# Antibody swaps against a bacterial DUF4397 domain

The binder, an antibody Fv, covered a stretch of β-strands and adjoining loops on a bacterial DUF4397 domain-containing protein. Every structure here was modelled, and every verdict on binding was a prediction drawn from those models, not a measurement.

Target: MTITQIKVTKADNELFLIASTARGSSELLHYKSGGNKPVDVTIYPSVILAPGTYSLTMVGVNWGGPSAYEVIVTEDDTDTPYSGGSSSGSVGVDWTQTISINI

Starting Fv: VH: QVQLVQSGAEVKKPGASVKVSCKASGYTSTNEWIHWVRQAPGQGLEWMGTINLNSGKTNYAQKFQGRVSMTRDTSTSTVYMELSSLRYEDTAVYYCARRLLILFGGRPIGESSALGYWGQGTLVTVSS VL: QSVLTQPASVSGSPGQSITISCTGTSSNDGGIYLVSWYQQHPGKAPKLMIYEVSKRASGVSSRFSGSKSGNTASLTISGLQAEDEADYYCFSFTSNGIKVFGGGTKLTVL

Modelled complex:
Amino acid sequence: MTITQIKVTKADNELFLIASTARGSSELLHYKSGGNKPVDVTIYPSVILAPGTYSLTMVGVNWGGPSAYEVIVTEDDTDTPYSGGSSSGSVGVDWTQTISINI
Amino acid sequence: QVQLVQSGAEVKKPGASVKVSCKASGYTSTNEWIHWVRQAPGQGLEWMGTINLNSGKTNYAQKFQGRVSMTRDTSTSTVYMELSSLRYEDTAVYYCARRLLILFGGRPIGESSALGYWGQGTLVTVSS
Amino acid sequence: QSVLTQPASVSGSPGQSITISCTGTSSNDGGIYLVSWYQQHPGKAPKLMIYEVSKRASGVSSRFSGSKSGNTASLTISGLQAEDEADYYCFSFTSNGIKVFGGGTKLTVL
Repeated sequence: MTITQIKVTKADNELFLIASTARGSSELLHYKSGGNKPVDVTIYPSVILAPGTYSLTMVGVNWGGPSAYEVIVTEDDTDTPYSGGSSSGSVGVDWTQTISINI
Repeated sequence: QVQLVQSGAEVKKPGASVKVSCKASGYTSTNEWIHWVRQAPGQGLEWMGTINLNSGKTNYAQKFQGRVSMTRDTSTSTVYMELSSLRYEDTAVYYCARRLLILFGGRPIGESSALGYWGQGTLVTVSS
Repeated sequence: QSVLTQPASVSGSPGQSITISCTGTSSNDGGIYLVSWYQQHPGKAPKLMIYEVSKRASGVSSRFSGSKSGNTASLTISGLQAEDEADYYCFSFTSNGIKVFGGGTKLTVL
């Protein structure tokens, strides 16, 4: 099973995507909200990462008020959405999600 | 240029099976998923399932589980969709389709979830 | 009966704009992701018009645009022409990855 892309469609306000192995981590994305523009960020992991198995960690950071995060991971023919957020929010991390991916 | 060419129209009796082929050409990949979508006369599009041309791995819509079987022949870049225990309501046009390729500098770097390339369709008529 | 709901028909006059909706079944933000839109003329295979909500497929007129708000995606056709008369389908996947088409919308150009 091979991940072909990771797509971010919501990041209110801030999102980190981190790929890790037992030997260390790589930052795939650090996105900060730029206003009212729709979020449309695509990562093609094979351009960045060597083949192998990784732990993908998604971290949503709120700056106060409502938050929303949406990451779509494509593996083989399957598109899987991961989403989070809160209708009322404190400043800080308010979403984490970790999944196993293969490159 | 991706092309998907399907086998010709079929007429079958209730209770029989039909096997429709779809030959892929124009761009080959080591990880190519072919989808099957059908459309009954006057009706909408209905996703049936998908097969990987290279590995033969399949994923079927629950409605067709148990009646549909998809296979492939890597030497001819061809996939097959077989639907068994045919009923009158299986009369439809059957399409094969493939995800849209995302190109950078003319080279594919990824794919959309959208179905960008379609076969011409194969009419299957179930009639007594 | 489709998980994605479209109006059965819409109509417009040449030169006008029309919008076709596609609504998922979940309450908050669920049910539609990376929506694509297909045009189908009678007797022909569907043609991809819009992918990933708002991106036009190669060779598609700028008169076609897509958007999404909440759980509803929209296809807008401006400067309506007779050739736009066709069936239109949205396509997406559910929160558990199942692929679905909308029920389809017949566009009539009067």

H: and L: mark heavy- and light-chain residues, while target residues have no prefix. Numbering is sequential along each chain. Each candidate was built on, and compared with, the incumbent, the best design so far.

## L:F93→Y + L:S95→P

In CDR-L3, L:F93 packed against I72 and D79, while L:S95 grazed P81. The modelled interface deteriorated sharply. Tyrosine kept D79 but lost I72, and proline made no lasting contact. The added hydroxyl may have suited that hydrophobic spot poorly, or proline may have distorted the loop.

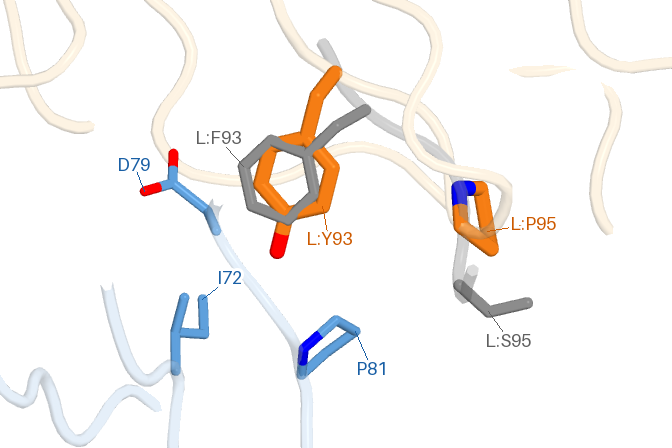
L:F93→Y + L:S95→P near I72, D79 and P81, with old side chains gray, new ones orange and target residues blue. Dashes in these pictures mark polar contacts in a single prediction; the description keeps to bonds found in a majority of the models.

## H:W33→Y + H:G110→S

H:W33 in CDR-H1 lay against D76 and D77, and H:G110 in CDR-H3 brushed Y44. This candidate outperformed in silico and became the incumbent. Tyrosine retained both aspartates, and serine packed on Y44 as H:I109 let go. A smaller, hydroxyl-bearing ring plausibly suited the acidic loop, though either swap could have supplied the gain.

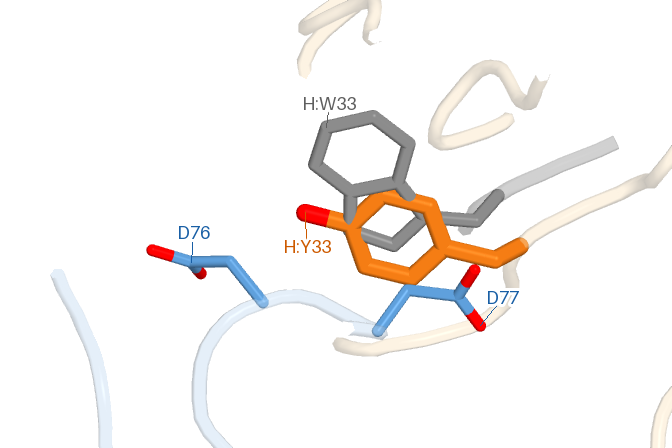
H:W33→Y beside D76 and D77.

## H:I109→V + L:K55→N

H:I109 in CDR-H3 now only skimmed Y44, while L:K55 in CDR-L2 formed a salt bridge with D40. The pair ranked lower and was dropped. Valine and nearby residues gained packing on Y44 and V47, but neutral asparagine lost the bridge, and H:E111 lost its backbone hydrogen bond to Q5. Those polar losses probably outweighed the packing.

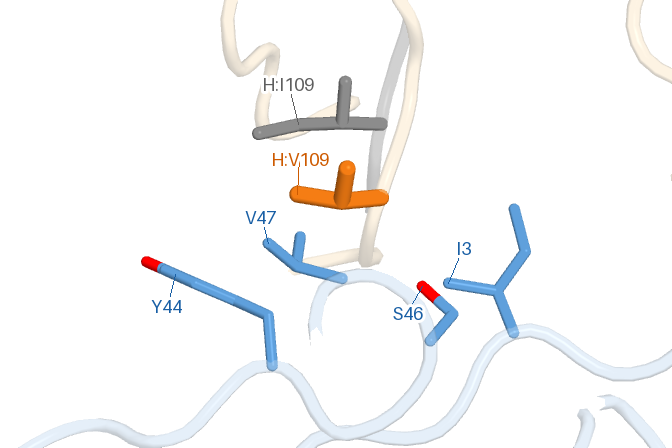
H:I109→V near Y44 and V47, with the old binder laid onto the new pose.

## H:T30→P + H:T50→A

H:T30 in CDR-H1 had no persistent target contact, and H:T50 in CDR-H2 rested against D77. The modelled interface improved, so both swaps stayed. Proline remained out of contact and alanine scarcely reached D77. The contacts did not explain the gain, although a stiffer loop or more room for D77 was conceivable.

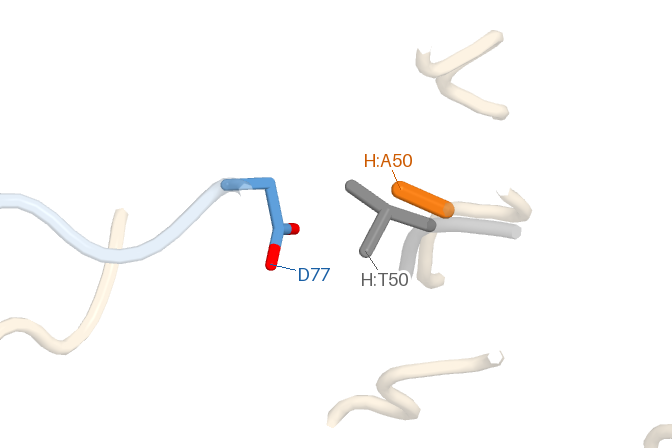
H:T50→A next to D77.

## H:K57→H + L:K99→R

H:K57 in CDR-H2 packed and paired with D76. L:K99 in CDR-L3 held D77 through a salt bridge and a hydrogen bond to its backbone. The combination was computed to be unfavorable. Arginine preserved both links and added packing, whereas the shorter, mostly neutral histidine hardly reached D76, making that lost bridge the likelier cost.

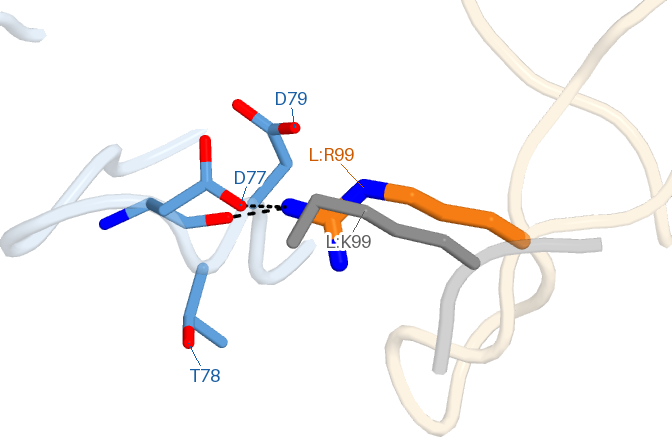
L:K99→R beside D77, T78 and D79.

## H:N31→L + H:K57→E

H:N31 in CDR-H1 touched I3 and hydrogen-bonded to the D76 backbone, while H:K57 still paired with D76. The candidate underperformed in silico. Leucine lay against T4 without the hydrogen bond, and glutamate put a negative charge beside D76. Both swaps removed a polar partner of that aspartate, which probably hurt.

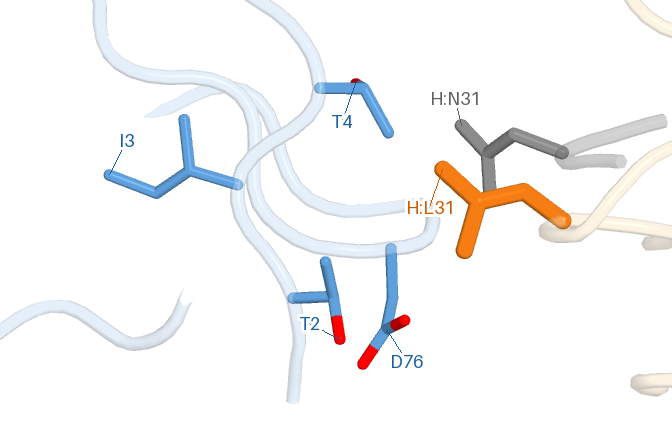
H:N31→L near I3, T4 and D76.

## H:S55→R + H:P108→I

Neither H:S55 in CDR-H2 nor H:P108 in CDR-H3 made steady contact with the target. Their replacements ranked higher, giving a new incumbent. Arginine reached the M1 backbone and formed a salt bridge with D76, while isoleucine just grazed Y44. H:S110 gained hydrogen bonds to K7 and T42, though H:Y33 lost one to D76. Extra positive charge by the acidic loop likely helped, but removing proline may also have let CDR-H3 settle.

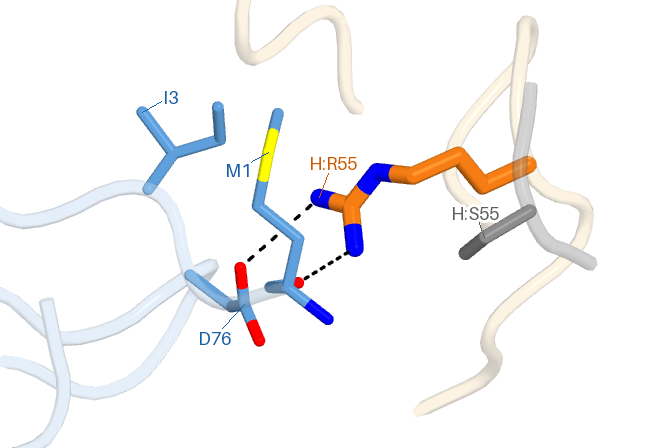
H:S55→R near M1, I3 and D76.

## H:Y33→H + H:H35→Y

H:Y33 sat against D76 and D77, and its CDR-H1 neighbor H:H35 hydrogen-bonded to D77. Exchanging them made the modelled interface deteriorate. Both new residues bonded to the D77 backbone, but H:R99 lost its salt bridge to that aspartate. The bulkier ring at H:35 may have disturbed the arrangement around it.

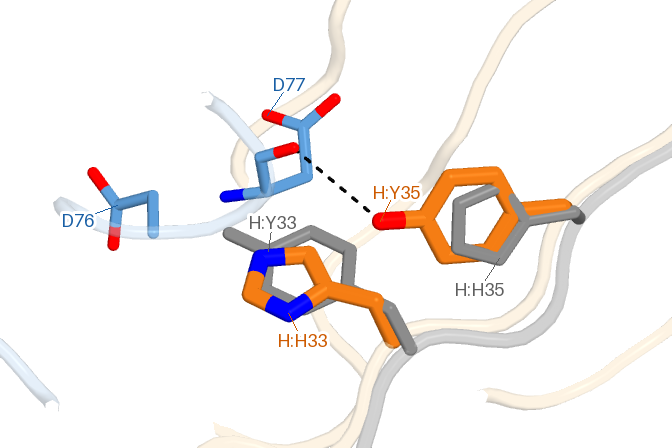
H:Y33→H + H:H35→Y around D76 and D77.

## H:R99→K + L:L34→Q

H:R99 in CDR-H3 bridged D77 and D79 and bonded to the D77 backbone. L:L34 in CDR-L1 packed on I72. The ranking was essentially unchanged, and the incumbent stayed. Glutamine still covered I72, while lysine kept only the D77 bridge and H:H35 lost its hydrogen bond. The contacts did not reveal why these losses cost so little.

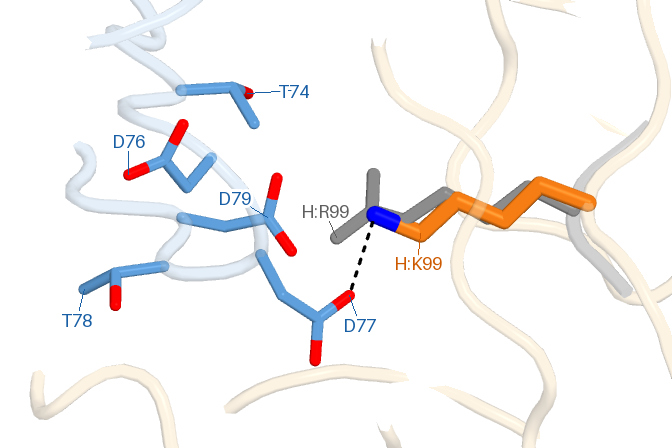
H:R99→K beside D76, D77 and D79.

## H:S110→R + H:S113→N

In CDR-H3, H:S110 hydrogen-bonded to K7 and T42, while H:S113 lightly touched D79. These swaps underperformed in silico. Asparagine stayed marginal. Arginine packed on T42 and Y44 but brought positive charge near K7, and both serine bonds vanished along with H:E111's backbone bonds to Q5 and K7. Bulk and repulsion probably displaced the loop.

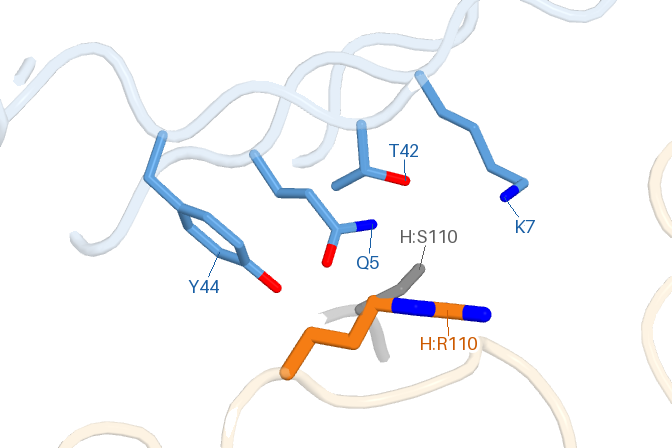
H:S110→R among Q5, K7, T42 and Y44.

## L:F93→Y + L:K99→R

L:F93 now packed on I72, D79 and P81, and L:K99 still gripped D77. This candidate ranked far lower. Arginine kept its hold, while tyrosine bonded to the D77 backbone and left I72 and P81. Both candidates carrying this tyrosine lost I72 and fell steeply, which implicated the hydroxyl, although it was never tried alone.

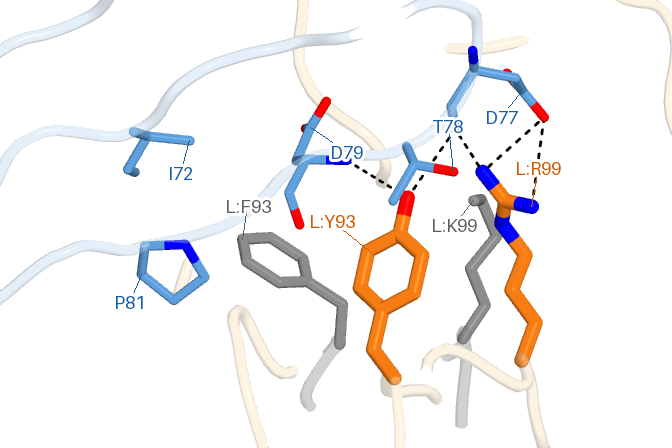
L:F93→Y + L:K99→R near I72, D77, D79 and P81.

## H:Y33→R + H:R99→K

H:Y33 covered D76 and D77, and H:R99 paired with D77 and D79. The result was computed to be strongly unfavorable. The new arginine bridged D77 but left D76, lysine lost steady contact, and H:H35's bond disappeared. Since this lysine had been tolerated earlier, losing the ring, or crowding two flexible cations together, seemed the likelier cause.

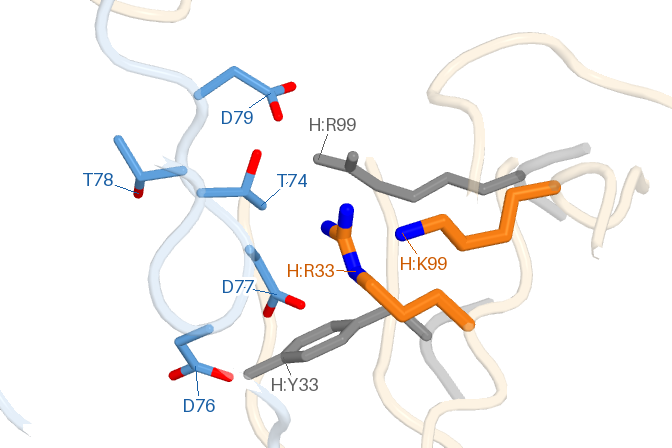
H:Y33→R + H:R99→K around D76, D77 and D79.

## H:P30→M + H:N59→D

H:P30 made glancing contact with I3, and H:N59 in CDR-H2 hydrogen-bonded to D77. The modelled interface held roughly level, so neither swap was kept. Methionine remained peripheral, while aspartate traded the bond for like-charge proximity to D77. Surrounding cations may have buffered the repulsion.

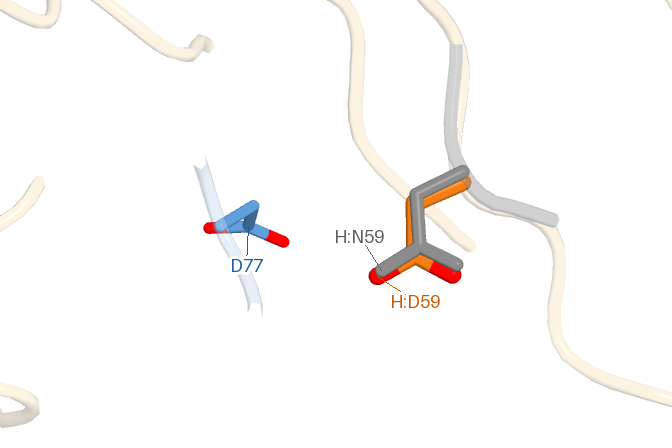
H:N59→D next to D77.

## H:Y33→F + H:E111→F

H:Y33 packed on both loop aspartates, and H:E111 in CDR-H3 used its backbone to bond with Q5, K7 and Y44. The pair underperformed badly in silico. H:F33 kept its packing. H:F111 lay against I3, Q5 and T74 but retained only the Q5 bond, while H:R99 lost its D79 bridge. The new ring may have shifted CDR-H3, though the missing hydroxyl at H:33 could also have mattered.

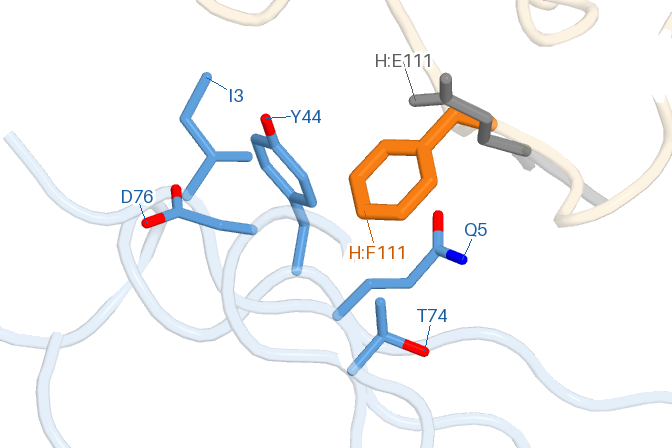
H:E111→F near I3, Q5, Y44 and T74.

## The best design

The last incumbent carried H:T30→P + H:W33→Y + H:T50→A + H:S55→R + H:P108→I + H:G110→S, with the light chain unchanged. It ranked far higher than the start, with a confidently predicted interface.

Final Fv: VH: QVQLVQSGAEVKKPGASVKVSCKASGYTSPNEYIHWVRQAPGQGLEWMGAINLNRGKTNYAQKFQGRVSMTRDTSTSTVYMELSSLRYEDTAVYYCARRLLILFGGRIISESSALGYWGQGTLVTVSS VL: QSVLTQPASVSGSPGQSITISCTGTSSNDGGIYLVSWYQQHPGKAPKLMIYEVSKRASGVSSRFSGSKSGNTASLTISGLQAEDEADYYCFSFTSNGIKVFGGGTKLTVL

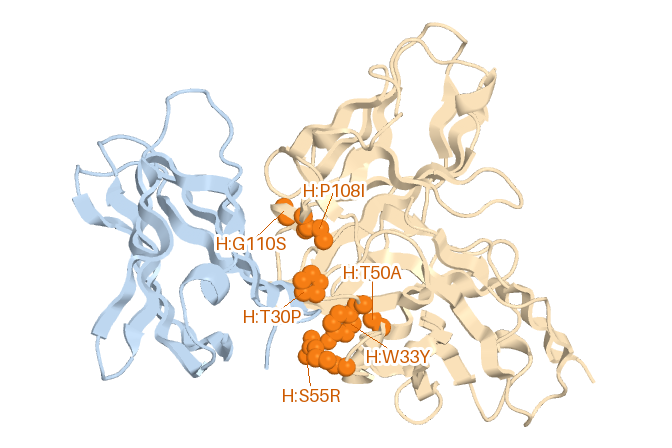
The final complex, with the target pale blue, the binder pale orange and side chains differing from the start as orange spheres.

## What this target wants

The predictions favored surrounding D76, D77 and D79 with positive charge (H:R55, H:K57, H:R99, L:K99), hydrogen-bond donors (H:N31, H:H35) and tyrosine at H:33. On the strands, they favored phenylalanine at L:93 over I72 and P81, lysine at L:55 opposite D40, and a small polar H:S110 beside K7 and T42, with the H:E111 backbone bonding to Q5, K7 and Y44.

They argued against tyrosine at L:93, losing the positive charge at H:57, replacing H:Y33 with a cation, and adding bulk at H:110 or H:111. Extra packing generally failed to repay lost polar bonds. Because every swap came paired, these preferences remained inferences about individual positions.